Client: A methionine on one of the target's helices sits where both antibody chains meet it. The target is a histidine kinase from Bacteroidota, possibly a single domain, and the binder is an antibody Fv.

The target sequence: MDYKEYRKFAHDVKNHLTGASLQVQVLSMLLGEEQKDRIAQVADEIQKAGDKIADFQQKVKAAQQSSEDSKK

The starting binder: VH: EVQLVESGGGLVKPGGSLRLSCAASGFTFGIYAMHWVRQAPGKGLEWVSSINGKNGRTYYADSVKGRFTISRDNSGNSLFLQMNSLRVEDTAVYYCARISFEYRGGLYYGASLNWGQGTLVTVSS VL: QSVLTQTPSASGTPGQRVTISCSGSRSYIQYNILYWFQQFPGAAPQLLIYRGDVRASGVPARFSGSKSDTSASLAISGLRSEDEAHYYCAAYRILRGELVFGGGTKVTVL

Co-folded model of the target and the binder:
């Protein structure tokens, strides 16, 4: 997998996670108090997954930049 | 057409109380989250409080928690803000706002937002 | 201290493009509904953009928005004198029930 393919993959995954987070958050407006903690936990896990992808993408970008800089 | 009309603003001394109302029309009131947002003279916009539609859950900014109470009357299409223990720094134009969601294919997408025109609250000796 | 950071001002001459930025953490920008509002002196705010890039009804095409993990931008192309106003970004955090505003940007048309 080259860097361009990886970049598209990470973007697509983050978009799906963001969409899922929105749906879970909207459900919190429909459900009662007893579901509050479960909904918050699900949203938190979705956002942690998105953050892991974003953080790893930043590391890959930095490594790509260093490789490009060393070729100059 | 969505309409939100605030009322109940006025002049009050520090420590006093005031009750704001927001009359809503043009939409099914009881299913949408409603918000109070304020703007002190010459300052930016500041969120104050929110209330969910279906589950009625309420939320408050730290600066007003314990002093302000948001409520709604869904049969009367009205949103309220009871303001107690008012301070000079509560002086602002108070807006009500509605957030709506687009519904497509069994899922919710985006959320538009409508503003009222505001009501002025002045807290001064 | 706003969790959404805007520069306080921007300016341009008629016909130019002005870009306004709004930055914050992913918990405010990426995972929430992002708004832009326009406010003229003495008037209520008006919705320009929601969901980061969707123009509200009646908003001219010269207004456009974009959004990334930690930033959002509002661009005004073909700047006009009637665009002189304050512009606010905001994020709606549904689980916290809060509608968080940036500090605002005054756009001046020279």

How does the binder hold that methionine?

Consultant: That is target Met29, and HC Phe101 and LC Ile94 rest against it. HC and LC mark the binder's heavy and light chains, each numbered sequentially; residues without either label are the target's. None of these binders has been made or tested, so every structure and outcome is computed.

Client: True or false: LC Tyr31 to Ile would boost predicted affinity.

Consultant: False; predicted affinity goes down. This CDR-L1 tyrosine lies against target Gln47 and hydrogen-bonds to Asp51 and to the backbones of both. With isoleucine, no reliable pose emerges, plausibly because it lacks the reach and the hydroxyl. The starting design remains the incumbent, our best so far.

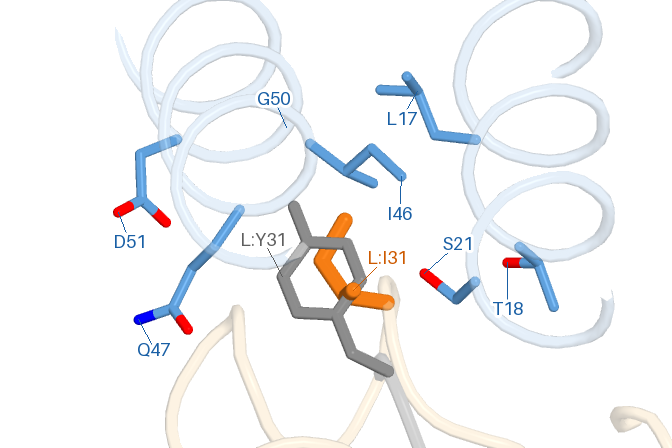
LC Tyr31 to Ile near target Gln47 and Asp51, with the old side chain gray, the new one orange and target residues blue. Here and below, any dashes link polar atoms that lie close in one sampled model; the text counts only contacts that most of the models share.

Client: Would the LC Tyr92 to Ser mutant bind more weakly than the incumbent, or more strongly?

Consultant: More weakly, by prediction. The CDR-L3 tyrosine only grazes target Met29, yet the serine mutant has no dependable pose. So faint a contact doesn't explain the loss.

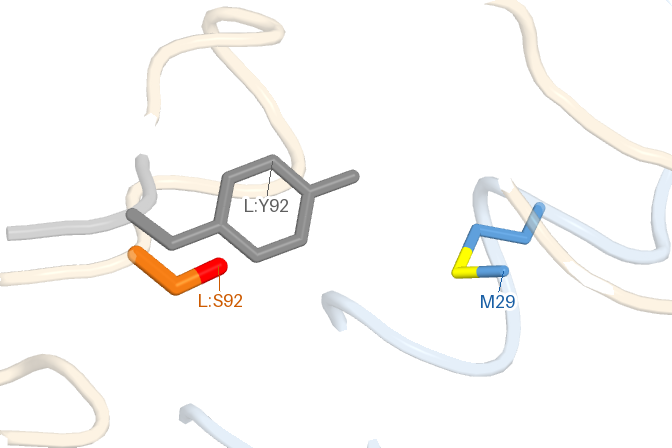
LC Tyr92 to Ser beside target Met29.

Client: Does LC Arg26 to Asn give better affinity?

Consultant: No, poorer predicted affinity. In CDR-L1, the arginine forms salt bridges with target Asp51 and Asp55 and leans on Ala54. The mutant's placement is uncertain; a short, neutral side chain probably serves this acidic patch poorly.

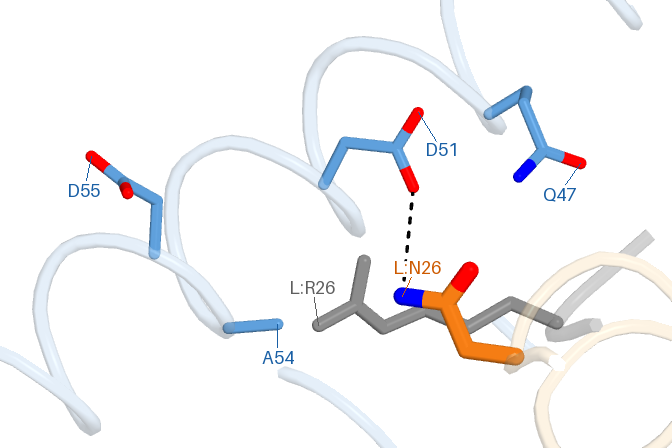
LC Arg26 to Asn near target Asp51, Ala54 and Asp55.

Client: Is a mutant combining HC Leu107 to Glu, HC Tyr108 to Trp and LC Tyr31 to Asp a tighter or a looser binder?

Consultant: Looser, as modelled, with no trustworthy pose. The original CDR-H3 pair lies against target Gln23 and Val26. The new LC aspartate would put negative charge near target Asp51, which may repel it, but no single mutation can be blamed.

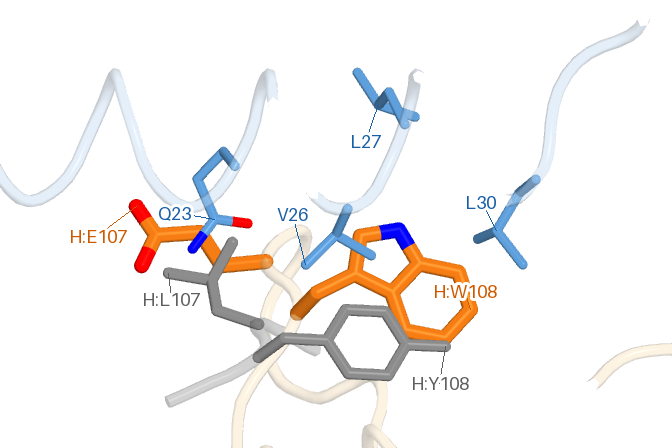
HC Leu107 to Glu and HC Tyr108 to Trp near target Gln23 and Val26.

Client: Assuming HC Tyr108 to Phe were built, would it beat the incumbent?

Consultant: Most likely yes, the predictions say, and it becomes the incumbent. Phenylalanine keeps the backbone hydrogen bond to target Gln23 and the contact with Val26, and reaches Leu22. Elsewhere, HC Asn52 meets Met29, while LC Ile33 leaves Leu22. A ring without a hydroxyl may better suit this greasy surface.

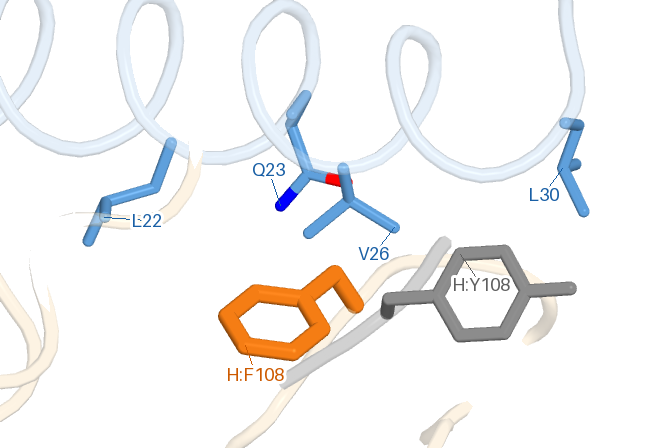
HC Tyr108 to Phe among target Leu22, Gln23 and Val26.

Client: Is binding lower or higher after HC Tyr109 to Ser, LC Leu34 to Val and LC Ala56 to Pro?

Consultant: Higher, as computed, and all three carry forward. These positions, in CDR-H3, CDR-L1 and CDR-L2, make no lasting target contact before or after. HC Asn55 now nestles against target Met29, so the effect may be indirect, and the credit can't be divided.

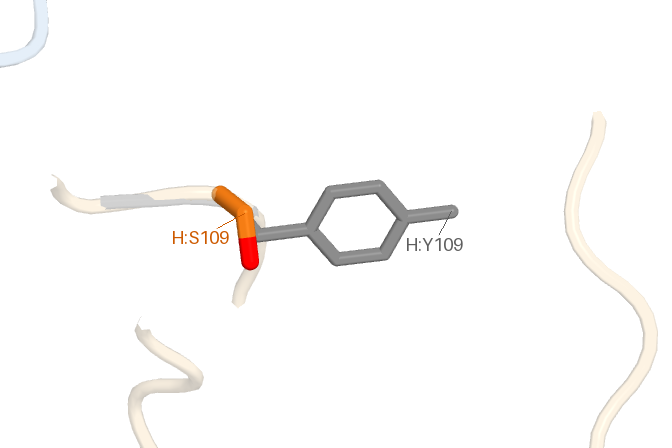
HC Tyr109 to Ser, with no target residue close enough to draw.

Client: True or false: HC Phe29 to Arg would raise affinity.

Consultant: True, predicted affinity goes up, making this the incumbent. Neither residue at this CDR-H1 position holds the target, but nearby HC Ile31 gains contact with target Met29 and Leu30. HC Asn52 bonds to the Met29 backbone, while HC Asn55 loses its Ser28 bond and Met29 packing. The loops may be settling differently.

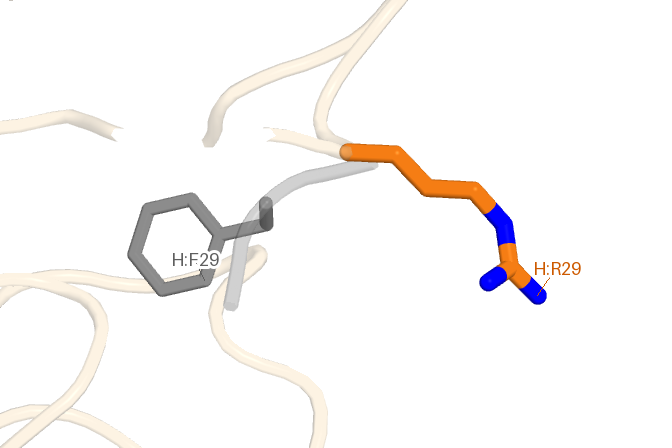
HC Phe29 to Arg, with the old binder laid onto the new pose and no target residue near enough to draw.

Client: Would LC Ile94 to Tyr make binding weaker or stronger?

Consultant: Far weaker, the predictions say. The CDR-L3 isoleucine fits against target Gln25, Val26 and Met29, whereas the tyrosine mutant can't be placed reliably. The ring is probably too bulky for that spot.

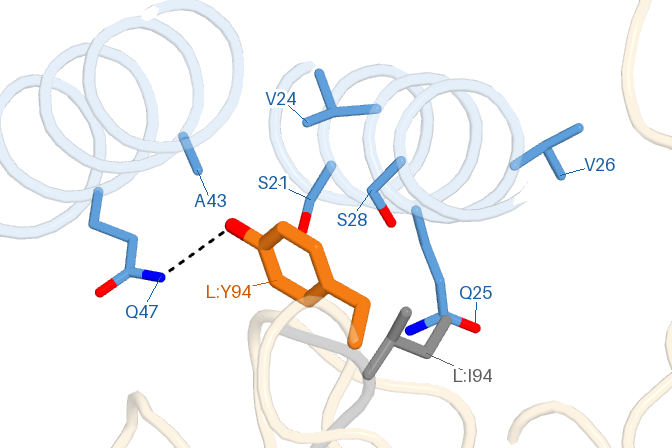
LC Ile94 to Tyr near target Gln25, Val26 and Ser28.

Client: Does HC Arg57 to Gln with LC Tyr31 to Arg improve on the incumbent's affinity?

Consultant: No, computed affinity is poorer. In CDR-H2, glutamine reduces the salt bridge with target Glu33 to a hydrogen bond and loses the Lys36 contact, though it removes a like charge there. The new LC arginine pairs with Asp51 and still engages Gln47, but the backbone bond to Gln25 goes. Either trade could be costly.

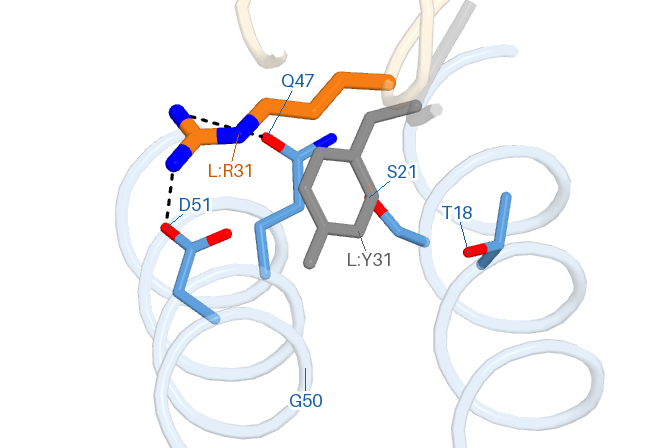
LC Tyr31 to Arg near target Gln47 and Asp51.

Client: With LC Tyr92 to Trp and LC Leu95 to Ile, is binding tighter or looser?

Consultant: Neither; predicted affinity matches the incumbent, which stays. Tryptophan turns a glancing touch on target Met29 into real packing, and isoleucine keeps Gln25 while adding Ser28 and Ala40. More contact brings no evident gain here.

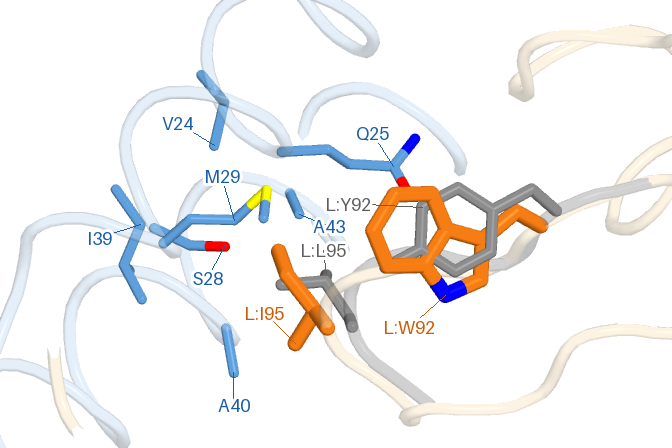
LC Tyr92 to Trp and LC Leu95 to Ile near target Gln25, Ser28, Met29 and Ala40.

Client: If built, would HC Ile31 to Phe with LC Asn32 to Ile beat the incumbent?

Consultant: Probably not; it is expected to fall short. Phenylalanine keeps target Met29 and Leu30 and adds Val26, while LC position 32 skims Gln25 either way. LC Tyr31 gains Thr18 but loses its bond to the Asp51 backbone, which may outweigh the added packing.

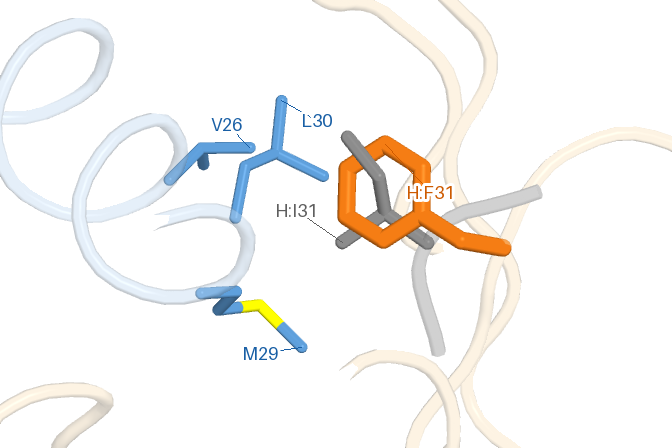
HC Ile31 to Phe near target Val26, Met29 and Leu30.

Client: Is binding lower or higher after LC Tyr31 to Phe and LC Arg96 to Lys?

Consultant: Lower, as modelled. Phenylalanine lies against target Leu17, Thr18, Ser21 and Gln47, but the hydrogen bonds to Gln47 and Asp51 vanish, as does the bridge from LC Arg26 to Asp55. LC position 96 has no stable contact in either form, so the missing hydroxyl is the likelier cause, though it isn't isolated.

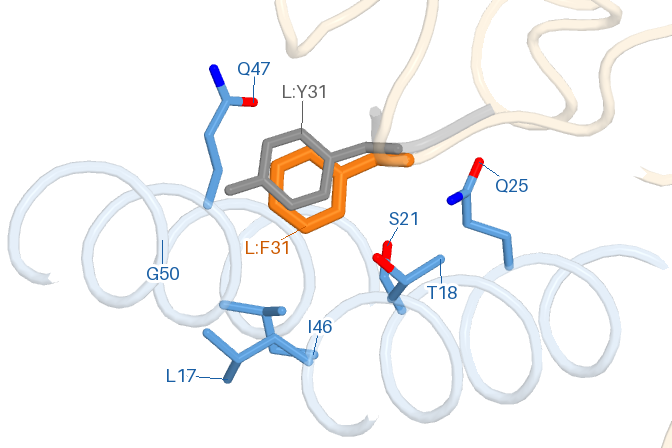
LC Tyr31 to Phe among target Leu17, Thr18, Ser21 and Gln47.

Client: True or false: HC Ile31 to Leu with LC Tyr92 to Asn would boost affinity.

Consultant: False; predicted affinity stays level, and the incumbent stands. Leucine covers target Met29 and Leu30 just as isoleucine does. Asparagine gives up a faint touch on Met29, suggesting that LC position 92 doesn't strictly need a ring.

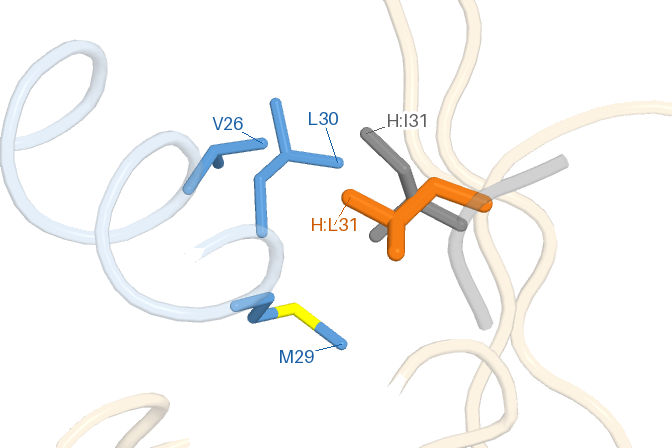
HC Ile31 to Leu near target Met29 and Leu30.

Client: Would HC Phe108 to Ser with LC Arg26 to His bind more weakly or more strongly?

Consultant: More weakly, by prediction. Serine loses target Val26 and the backbone bond to Gln23, which it now only brushes. Histidine scarcely reaches Asp51 and forms no salt bridge. Either loss could account for the drop.

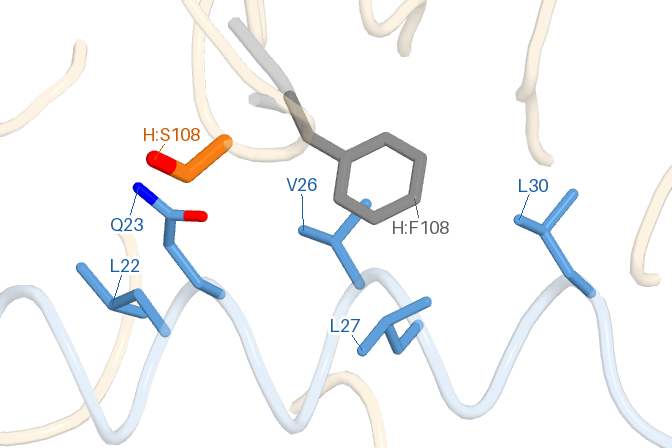
HC Phe108 to Ser near target Gln23 and Val26.

Client: Does HC Gly53 to Ser with LC Gln30 to Ala give better affinity?

Consultant: Yes, better predicted affinity, and this becomes the incumbent. Alanine gives up a hydrogen bond to target Thr18, and HC position 53 has no firm contact before or after. Nearby, HC Asn55 gains bonds to the Ser28 and Met29 backbones and packs against Met29, while HC Asn52 loses its bond there. CDR-H2 may sit better, though neither mutation can claim that alone.

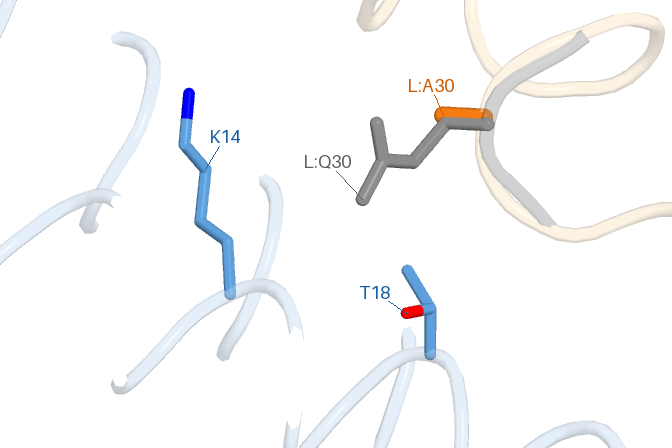
LC Gln30 to Ala near target Lys14 and Thr18.

Client: Relative to the incumbent, is HC Asn55 to Met tighter or looser?

Consultant: Neither; modelled affinity is about equal, so asparagine stays. Its bonds to the backbone of target Ser28, Met29 and Leu31 give way to methionine's packing against Leu30 and Leu31. Hydrophobic contact apparently compensates.

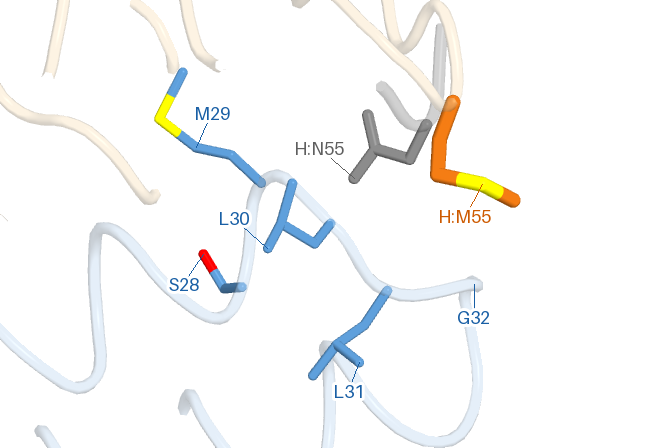
HC Asn55 to Met near target Ser28, Met29, Leu30 and Leu31.

Client: Assuming HC Asn55 to Gly with LC Arg26 to Ser were built, would it win?

Consultant: Probably not; it is predicted to fall short. Glycine loses the asparagine's contacts and offers no packing in return. Serine forfeits the salt bridges to target Asp51 and Asp55, and LC Tyr31 stops packing against Asp51. Both mutations may contribute.

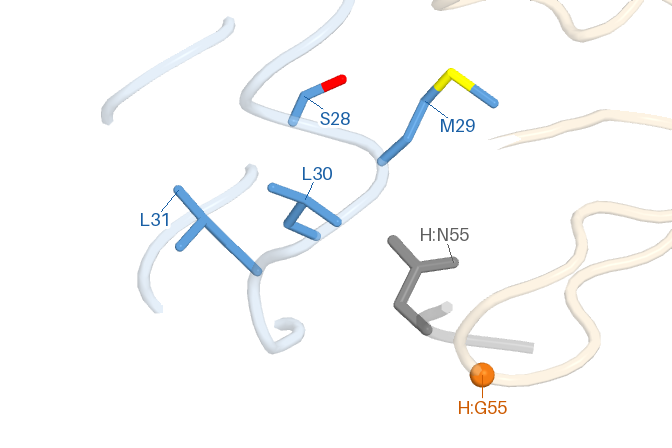
HC Asn55 to Gly near target Ser28, Met29 and Leu31.

Client: Is binding lower or higher after HC Ala33 to Ser?

Consultant: Neither; computed binding is essentially the same, and alanine stays. Both small CDR-H1 residues just graze target Met29, and the hydroxyl finds no target partner.

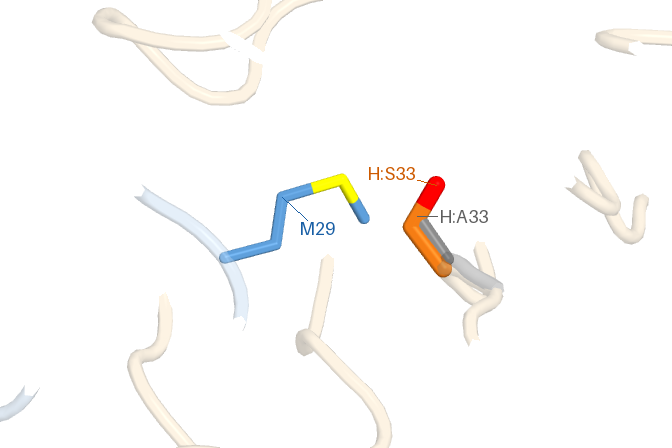
HC Ala33 to Ser beside target Met29.

Client: Which design comes out best overall?

Consultant: This one: VH: EVQLVESGGGLVKPGGSLRLSCAASGFTRGIYAMHWVRQAPGKGLEWVSSINSKNGRTYYADSVKGRFTISRDNSGNSLFLQMNSLRVEDTAVYYCARISFEYRGGLFSGASLNWGQGTLVTVSS VL: QSVLTQTPSASGTPGQRVTISCSGSRSYIAYNIVYWFQQFPGAAPQLLIYRGDVRPSGVPARFSGSKSDTSASLAISGLRSEDEAHYYCAAYRILRGELVFGGGTKVTVL

It carries HC Phe29 to Arg, HC Gly53 to Ser, HC Tyr108 to Phe, HC Tyr109 to Ser, LC Gln30 to Ala, LC Leu34 to Val and LC Ala56 to Pro. Its predicted binding is far better than the starting design's, with moderate confidence in the interface.

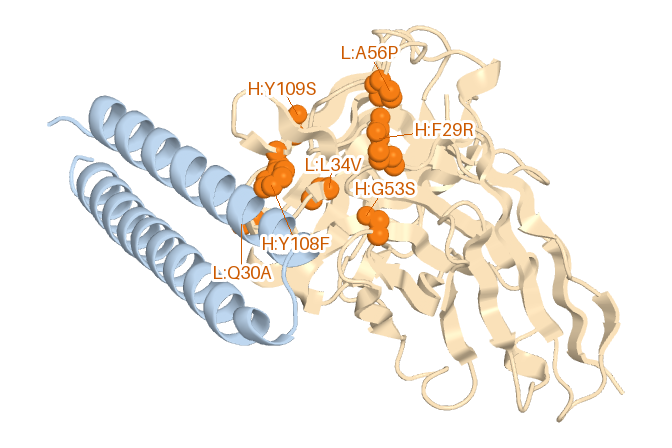
The whole final complex, target pale blue and binder pale orange, with side chains that differ from the start as orange spheres.

Client: So what does this target want from a binder?

Consultant: The predictions favor hydrophobic cover over target Val26, Met29 and Leu30: phenylalanine at HC 108, isoleucine or leucine at HC 31 and isoleucine at LC 94, alongside the unvaried HC Phe101. At that helix's end, HC 55 can offer either asparagine's hydrogen bonds or methionine's packing, while HC Arg57 pairs with Glu33. Around Gln47, Asp51 and Asp55, they favor the long, positive LC Arg26 and the hydrogen-bonding ring of LC Tyr31.

They argue against replacing those last two residues, putting a bulky ring at LC 94, or using serine at LC 92. Extra contact alone promises little, whereas mutations just off the interface can help, perhaps by repositioning the loops that grip the target.